Scientist: The target is an AsnC family transcriptional regulator from Haematobacter: MRCIFVQLRCTPGKTYAVADAIYDREVVSELYSTSGEWDLLAKIYIPEEEDTGRWLADNLFDIADIQRSLTTMTFKAF

The starting antibody Fv, with heavy and light chains each numbered sequentially: VH: QVQLQQPGTELVKPGASVKLSCKASGYIYYLDRIHWVKQRPGQGLEWIGHIKLYDGKTNYNEKFKRMATLTVDKSSSTAYMQLSSLTSEDSAVYYCARNDTYGIDRIHYWGQGTSVTVSS VL: EIQMTQTTSSLSASLGDRVTISCRASQDVSYRLNWYQQKPDGTVKLLIYYTSLLASGVPSRFSGSGSGTDYSLTISNLEQEDIATYFCQQSYNGLTTFGGGTKLEIK

Backbone model:
């Protein structure tokens, strides 16, 4: 499994609706609300053989009210 | 740390209703759900549905929609399942279970189960 | 609904053995496959989530693998405390189903 982090900027007032939609799909391991320019931080496990960009497009980014995202790839857990 | 408290036994007559409780300890997060699971003697686990502790939003297995009603009392951190029009086929252990504190993709904490016996 | 099949309902093994319990889904569940242990007293415990990730406090002799429709739980170096029934569970698309269970006994 590859571990990645995705930050999401939501339509104003829609953050909890986006969080519910993410939960209902069961595609995210951990989900947090955050301050600053991003509204949500997601921890995601993706199978090693999957294309990360395609996986996110198919499983996360078609959810309504996601305006922007930033994906952080990881190399090693300490 | 996180615990779910369920009563041990319930004895009910055929045709009656029963309301089972599941008291959650610890902090309630927005995405927390209580799942309900049925197990008949010698049988496997059967998912009934879940309820969001924060606001009471429910999701049901279609098989149980007509006889099970999930509710929550947020002030006491207690989830309830009402089972109606009981028959002997409803005699089972009923578990409540909760997602992990931070991992929303897994059911981690399980109650001890309530044994419901439906008999005349 | 996605059906989960554990074809082996009962399995007998000796202490120290390596055992593998199989689980088949009626359609691709895309690694959203968990394993639970139920002790004879009824206590249920999460072992493995997302196919192969070990839950907190679970011994490393438990491991999970699989993809698509075919998944397995492996217990190496079997111990007396491993007497239990093992259930697979899919969580694809927010509606969950359990397998029928595999009862593990020590000879």
């Amino acid at each position: 499994m590859r571990c990645i982090f995705v930050q999401l900027r939501c339509t104003p007032g829609k953050t909890y609706a986006v969080a519910d939609a993410i939960y209902d799909r069961e595609v995210v391991s951990e989900l947090y609300s955050t301050s600053g320019e991003w509204d949500l931080l997601a921890k995601i496990y993706i199978p090693e053989e999957e294309d990360t960009g395609r996986w996110l497009a198919d499983n996360l980014f078609d959810i309504a009210d996601i305006q922007r995202s930033l994906t952080t790839m990881t190399f090693k857990a300490f | 740390q996180v615990q779910l408290q369920q009563p041990g036994t319930e004895l009910v007559k055929p045709g009656a209703s029963v309301k089972l409780s599941c008291k959650a300890s610890g902090y309630i997060y927005y995405l927390d759900r209580i799942h309900w699971v049925k197990q008949r003697p010698g049988q496997g686990l059967e998912w009934i549905g879940h309820i969001k502790l924060y606001d009471g939003k429910t999701n049901y297995n279609e098989k149980f929609k007509r006889m099970a009603t999930l509710t929550v009392d947020k002030s006491s951190s207690t989830a309830y399942m009402q089972l109606s029009s009981l028959t002997s086929e409803d005699s089972a252990v009923y578990y409540c279970a909760r997602n992990d504190t931070y991992g929303i993709d897994r059911i981690h904490y399980w109650g001890q189960g309530t044994s419901v016996t439906v008999s005349s | 609904e996605i059906q989960m099949t554990q074809t082996t309902s009962s399995l007998s093994a000796s202490l120290g053995d390596r055992v593998t319990i199989s689980c088949r889904a009626s359609q691709d569940v895309s690694y959203r496959l968990n394993w639970y242990q139920q002790k004879p007293d009824g206590t249920v415990k999460l072992l493995i989530y997302y196919t192969s990730l070990l839950a907190s406090g679970v011994p490393s002799r438990f491991s999970g693998s699989g993809s698509g429709t075919d998944y397995s739980l492996t217990i190496s170096n079997l111990e007396q405390e491993d007497i239990a029934t093992y259930f697979c569970q899919q969580s694809y698309n927010g509606l969950t189903t359990f397998g029928g269970g595999t009862k593990l006994e020590i000879k």

Colleague: Every structure and outcome here is computed, with nothing measured in a lab.

Scientist: Would heavy p.Tyr102Ala hurt the binder's grip?

Colleague: No, predicted binding holds steady. The tyrosine packs against target Tyr32. Alanine keeps that contact, adds Glu30 and forms a backbone hydrogen bond with target Leu31, so the ring seems dispensable. We keep the starting design.

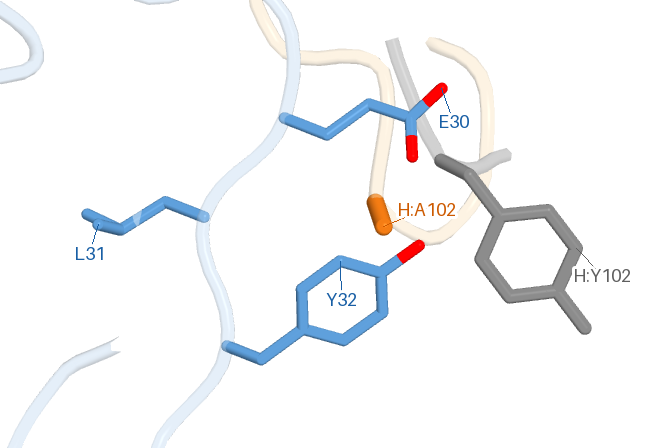
Heavy p.Tyr102Ala beside target Glu30, Leu31 and Tyr32, with the old side chain gray, the new one orange and the target blue. Dashes in these pictures mark polar contacts in a single prediction; the text counts only contacts that most of the models share.

Scientist: What happens to affinity with heavy p.Leu31Phe/p.Tyr102Ala and light p.Tyr50Phe?

Colleague: Predicted affinity rises. Like leucine, heavy Phe31 lies against target Ala19, Tyr23 and Leu31, a hydrophobic patch that plausibly suits a ring. Heavy Ala102 only grazes the target. Light Phe50 keeps target Met1 but trades Tyr45, including a hydrogen bond, for Trp55. Neither phenylalanine can be credited separately. This becomes the working design.

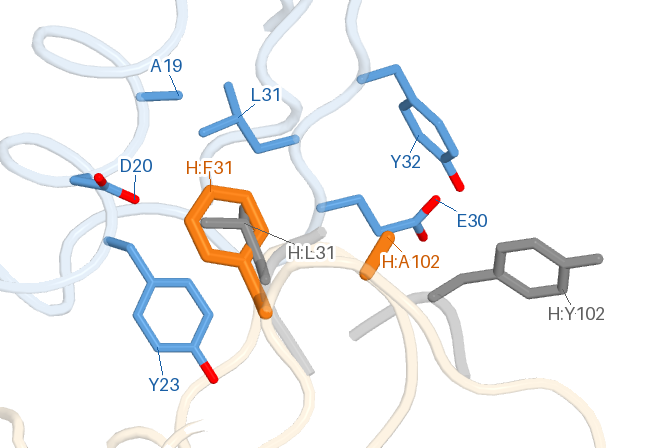
Heavy p.Leu31Phe/p.Tyr102Ala near target Ala19, Tyr23, Leu31 and Tyr32.

Scientist: Is light p.Ala55Gln an upgrade or a downgrade?

Colleague: A predicted downgrade. Neither residue makes lasting contact with the target, so the contacts don't explain it.

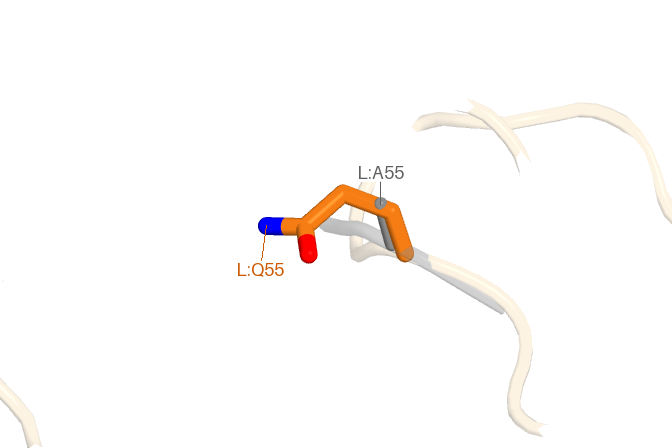
Light p.Ala55Gln, with no target residue near enough to draw.

Scientist: Would heavy p.Ile104Thr weaken binding?

Colleague: No, it should hold steady. Both residues in this CDR-H3 position touch target Ser29. Threonine adds a hydrogen bond from its backbone to target Tyr23, while light Ser91 loses one to target Glu26. Gains and losses may cancel, and the working design stays.

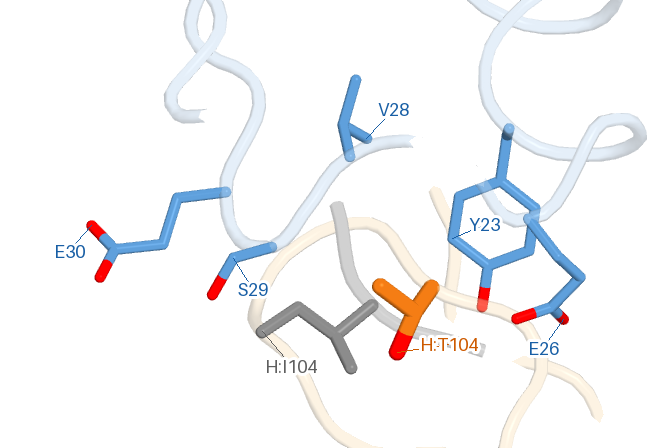
Heavy p.Ile104Thr near target Tyr23, Glu26 and Ser29.

Scientist: What does heavy p.Arg33Pro with light p.Ser30Thr do?

Colleague: Modelled affinity falls. Proline still touches target Tyr23 but cannot keep arginine's salt bridge to Asp24. Light position 30 goes from slight contact to nothing steady. The lost charge is the likelier cause, though it isn't isolated.

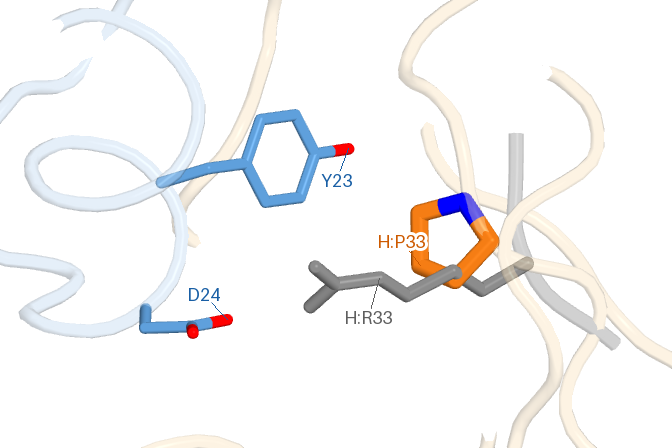
Heavy p.Arg33Pro beside target Tyr23 and Asp24.

Scientist: Is light p.Arg32Trp/p.Ser91Lys a step up or down?

Colleague: A large step down in the prediction. Light Arg32, in CDR-L1, hydrogen-bonds to target Asn59 and the backbone of Arg25 and Glu26. Tryptophan merely rests against Glu26 and Val27. Light Lys91 replaces serine's hydrogen bond to target Glu26 with a salt bridge, yet the pair still loses.

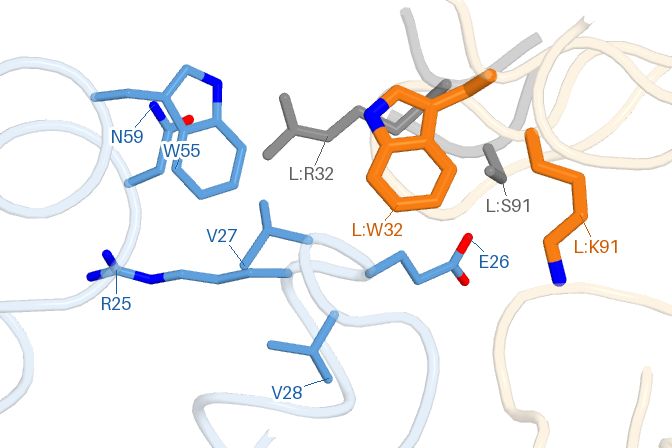
Light p.Arg32Trp/p.Ser91Lys near target Arg25, Glu26, Val27 and Asn59.

Scientist: Would light p.Phe50Leu/p.Ser91Asn loosen the grip?

Colleague: Yes, weaker binding is expected. Leucine contacts target Tyr45 instead of Met1 and Trp55, asparagine loses the hydrogen bond to target Glu26, and the binder shifts. Either substitution could be responsible.

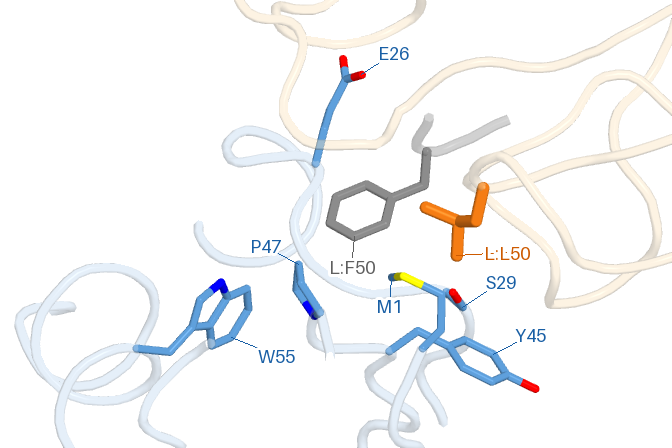
Light p.Phe50Leu near target Met1, Tyr45 and Trp55.

Scientist: What happens with heavy p.Tyr30Phe and light p.Arg32Phe/p.Leu53Asn?

Colleague: Predicted affinity falls sharply, and no reliable placement emerges. The substitutions remove the heavy Tyr30 hydroxyl, which can bond to target Asp20, and light Arg32's hydrogen-bonding group. They also put a polar residue where light Leu53 meets target Met1 and Tyr45. The blame can't be divided.

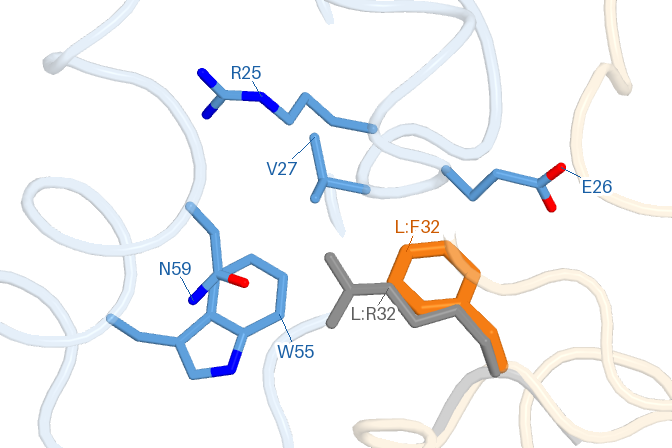
Light p.Arg32Phe, overlaid on the earlier pose, near target Arg25, Glu26 and Asn59.

Scientist: Is heavy p.Phe31Arg with light p.Tyr31Thr/p.Leu53Val an upgrade or a downgrade?

Colleague: A large predicted downgrade, again with an uncertain pose. Arginine brings charge to the hydrophobic patch under heavy Phe31. Threonine probably cannot reach target Glu49 and Glu50, which light Tyr31 hydrogen-bonds, and valine shortens the side chain facing target Met1 and Tyr45. Any of these could matter.

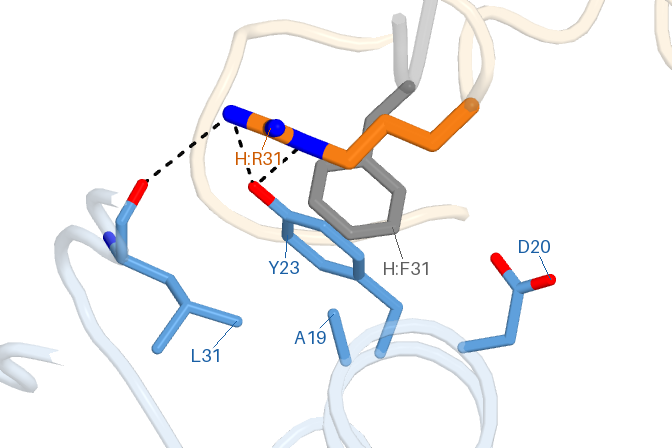
Heavy p.Phe31Arg near target Ala19, Asp20, Tyr23 and Leu31.

Scientist: Would heavy p.Tyr30Val with light p.Arg32Tyr/p.Gly94Tyr hurt?

Colleague: Yes, predicted binding is far weaker, with no trustworthy pose. Valine removes the ring lying against target Tyr16 and Asp20, and light Arg32 again gives way to an aromatic. Light Tyr94 adds bulk where glycine skims target Asp24 and Glu26. Their separate effects are unknown.

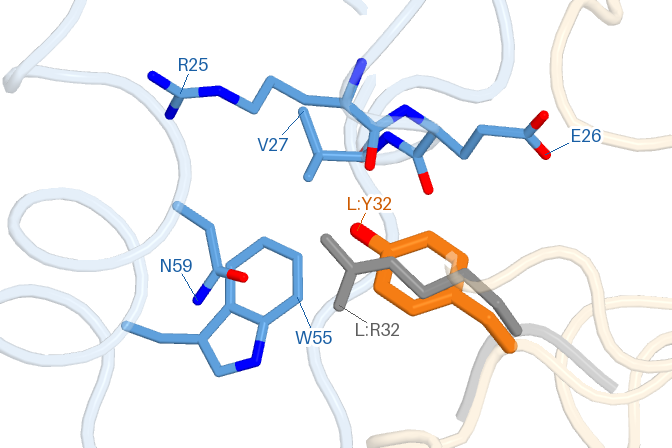
Light p.Arg32Tyr, overlaid on the earlier pose, near target Arg25, Glu26 and Asn59.

Scientist: What happens to affinity with light p.Phe50Thr?

Colleague: It is predicted to fall. Threonine only brushes target Met1 and Tyr45, leaving Trp55 behind. Together with the leucine design, this suggests that this CDR-L2 position needs a ring to reach across Met1 and Trp55.

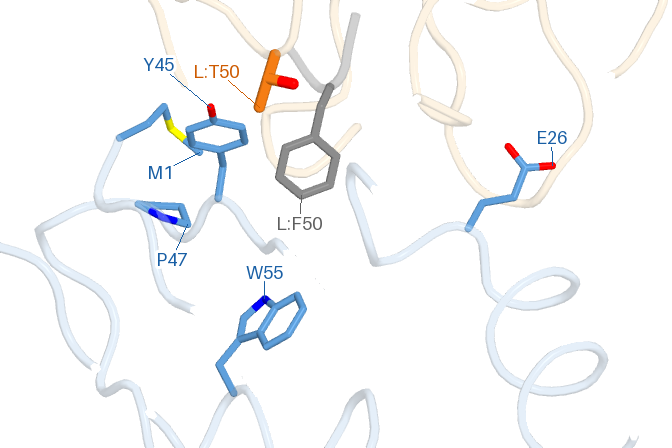
Light p.Phe50Thr near target Met1, Tyr45 and Trp55.

Scientist: Is heavy p.Asn99Ala/p.Asp105His a step up or down?

Colleague: A predicted step up. Heavy Asp105 sits close to target Glu26, negative against negative, whereas histidine hydrogen-bonds to it through both side chain and backbone. Alanine gives up heavy Asn99's bond to target Tyr23. Relieving the repulsion probably helps, though the two changes aren't separated. This is now the working design.

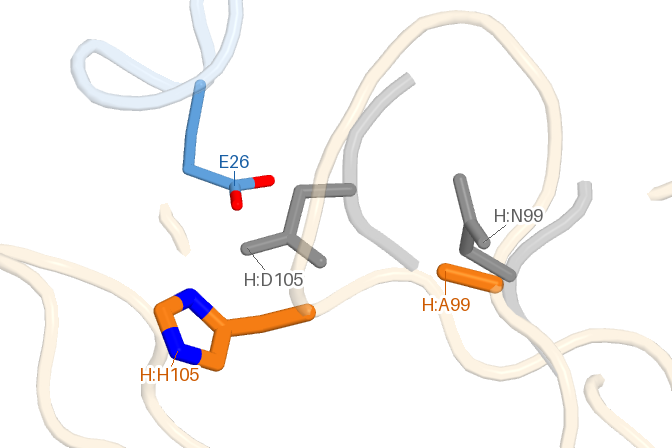
Heavy p.Asn99Ala/p.Asp105His with target Glu26, the old binder overlaid on the new pose.

Scientist: Would light p.Arg32Tyr alone hurt the grip?

Colleague: Yes, greatly, by prediction. Tyrosine leans on target Glu26 but loses the hydrogen bonds to Asn59 and the Arg25 backbone. This isolates the position: arginine's long, flexible hydrogen-bond donor seems to do what a ring cannot.

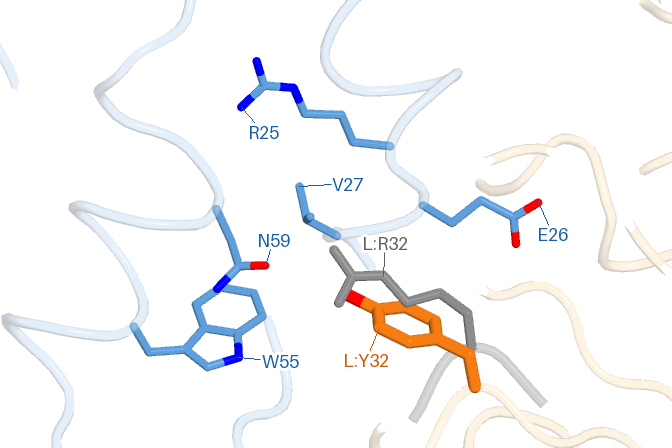
Light p.Arg32Tyr near target Arg25, Glu26 and Asn59.

Scientist: What does heavy p.Thr101Ile/p.Arg106Tyr do to affinity?

Colleague: Computed affinity falls. Position 101 loses its backbone's hydrogen bond to target Tyr23. Heavy Arg106 bonds to the backbone of target Val28 and Ser29, while tyrosine bonds only to that of Glu26. Neighbouring heavy Ile104 also loses contacts, suggesting that the pair unsettles CDR-H3.

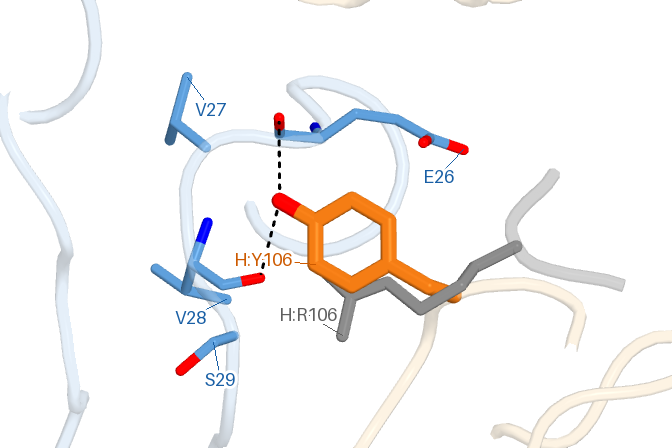
Heavy p.Arg106Tyr near target Glu26, Val28 and Ser29.

Scientist: Is heavy p.Ile104Thr an upgrade or a downgrade on this working design?

Colleague: A predicted upgrade, and we carry it forward. Isoleucine now lies against target Tyr23 and Asp24, with its backbone bonded to Glu26. Threonine keeps that bond and adds others to Asp24 and the Tyr23 backbone. The same substitution was neutral when this residue faced target Ser29, so the hydroxyl apparently pays only once the loop places it beside suitable partners.

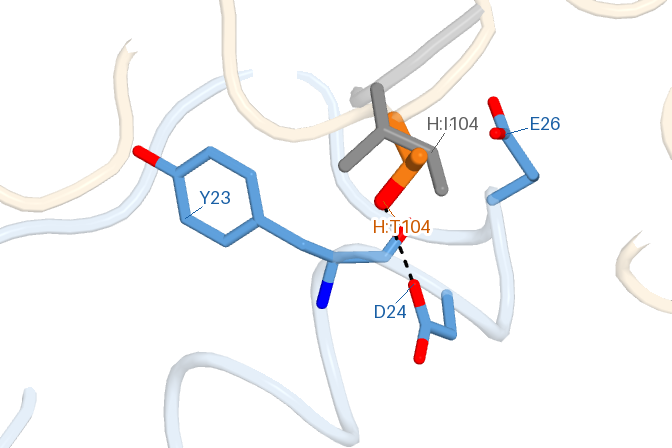
Heavy p.Ile104Thr beside target Tyr23, Asp24 and Glu26.

Scientist: Would heavy p.Arg33Ser/p.Thr101Ser with light p.Ser91Asp weaken binding?

Colleague: Yes, that is the prediction. Heavy position 33 loses its salt bridge, now to target Asp20, and light Asp91 puts negative charge beside target Glu26. Heavy position 101 grazes target Tyr23 either way. Both charge changes look unfavourable, but neither is isolated.

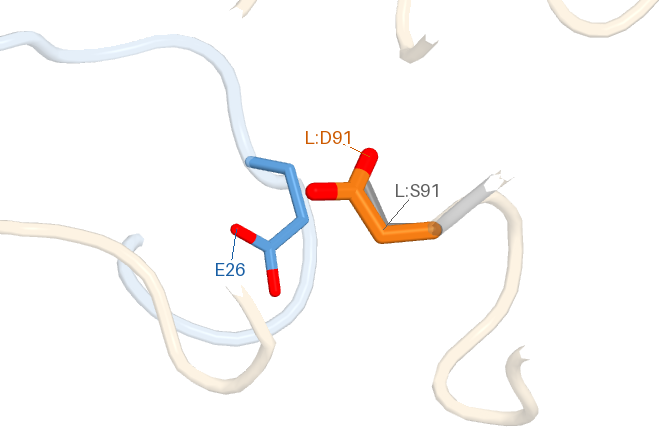
Light p.Ser91Asp beside target Glu26.

Scientist: What happens with light p.Arg32Tyr/p.Leu53Arg?

Colleague: Predicted affinity drops steeply. Tyrosine again forfeits the bonds to target Arg25 and Asn59. Light Arg53 gains a hydrogen bond to target Tyr45 but leaves Met1. The tyrosine alone was very costly earlier, so it could account for this.

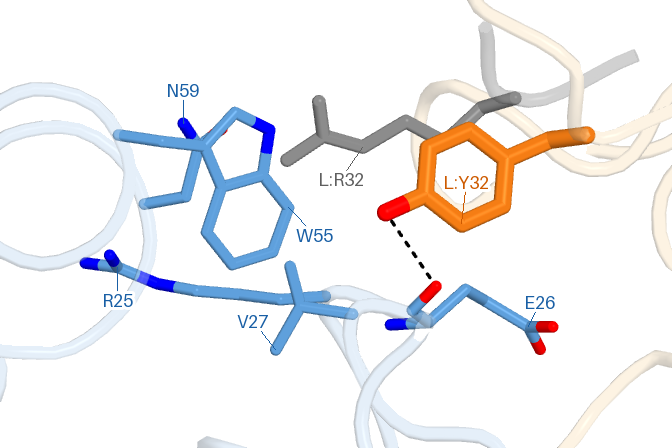
Light p.Arg32Tyr near target Arg25, Glu26, Val27 and Asn59.

Scientist: Which design is best overall?

Colleague: The one with heavy p.Leu31Phe/p.Asn99Ala/p.Tyr102Ala/p.Ile104Thr/p.Asp105His and light p.Tyr50Phe. It is predicted to bind far better than the start, with a confidently modelled interface: VH: QVQLQQPGTELVKPGASVKLSCKASGYIYYFDRIHWVKQRPGQGLEWIGHIKLYDGKTNYNEKFKRMATLTVDKSSSTAYMQLSSLTSEDSAVYYCARADTAGTHRIHYWGQGTSVTVSS VL: EIQMTQTTSSLSASLGDRVTISCRASQDVSYRLNWYQQKPDGTVKLLIYFTSLLASGVPSRFSGSGSGTDYSLTISNLEQEDIATYFCQQSYNGLTTFGGGTKLEIK

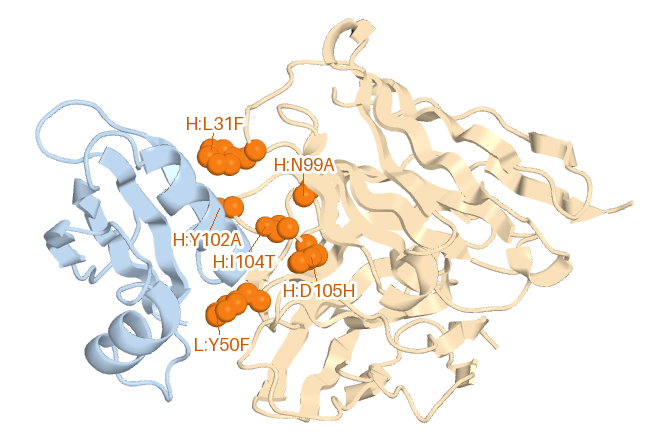
The final complex, with the target pale blue, the binder pale orange and substituted side chains as orange spheres.

Scientist: So what does this target want from a binder?

Colleague: The predictions favour hydrogen-bond donors and positive charge around its acidic stretch. Light Arg32, holding target Asn59 and the Arg25 backbone, has the clearest support. Heavy Thr104, His105 and Arg106 bond along target Tyr23 to Val28, all three engaging Glu26, while heavy Arg33 and Lys52 pair with target Asp20.

On either side, they favour rings: heavy Tyr30 and Phe31 on the target helix bearing Tyr16, Ala19 and Tyr23, light Phe50 on target Met1 and Trp55, and light Tyr31 reaching target Glu49 and Glu50. Light Leu53 covers target Met1 and Tyr45, and heavy position 102 can stay small.

They argue against aromatics at light 32, smaller non-aromatic residues at light 50 and glutamine at light 55. More tentatively, avoid removing the charge at heavy 33 or placing acidic side chains beside target Glu26.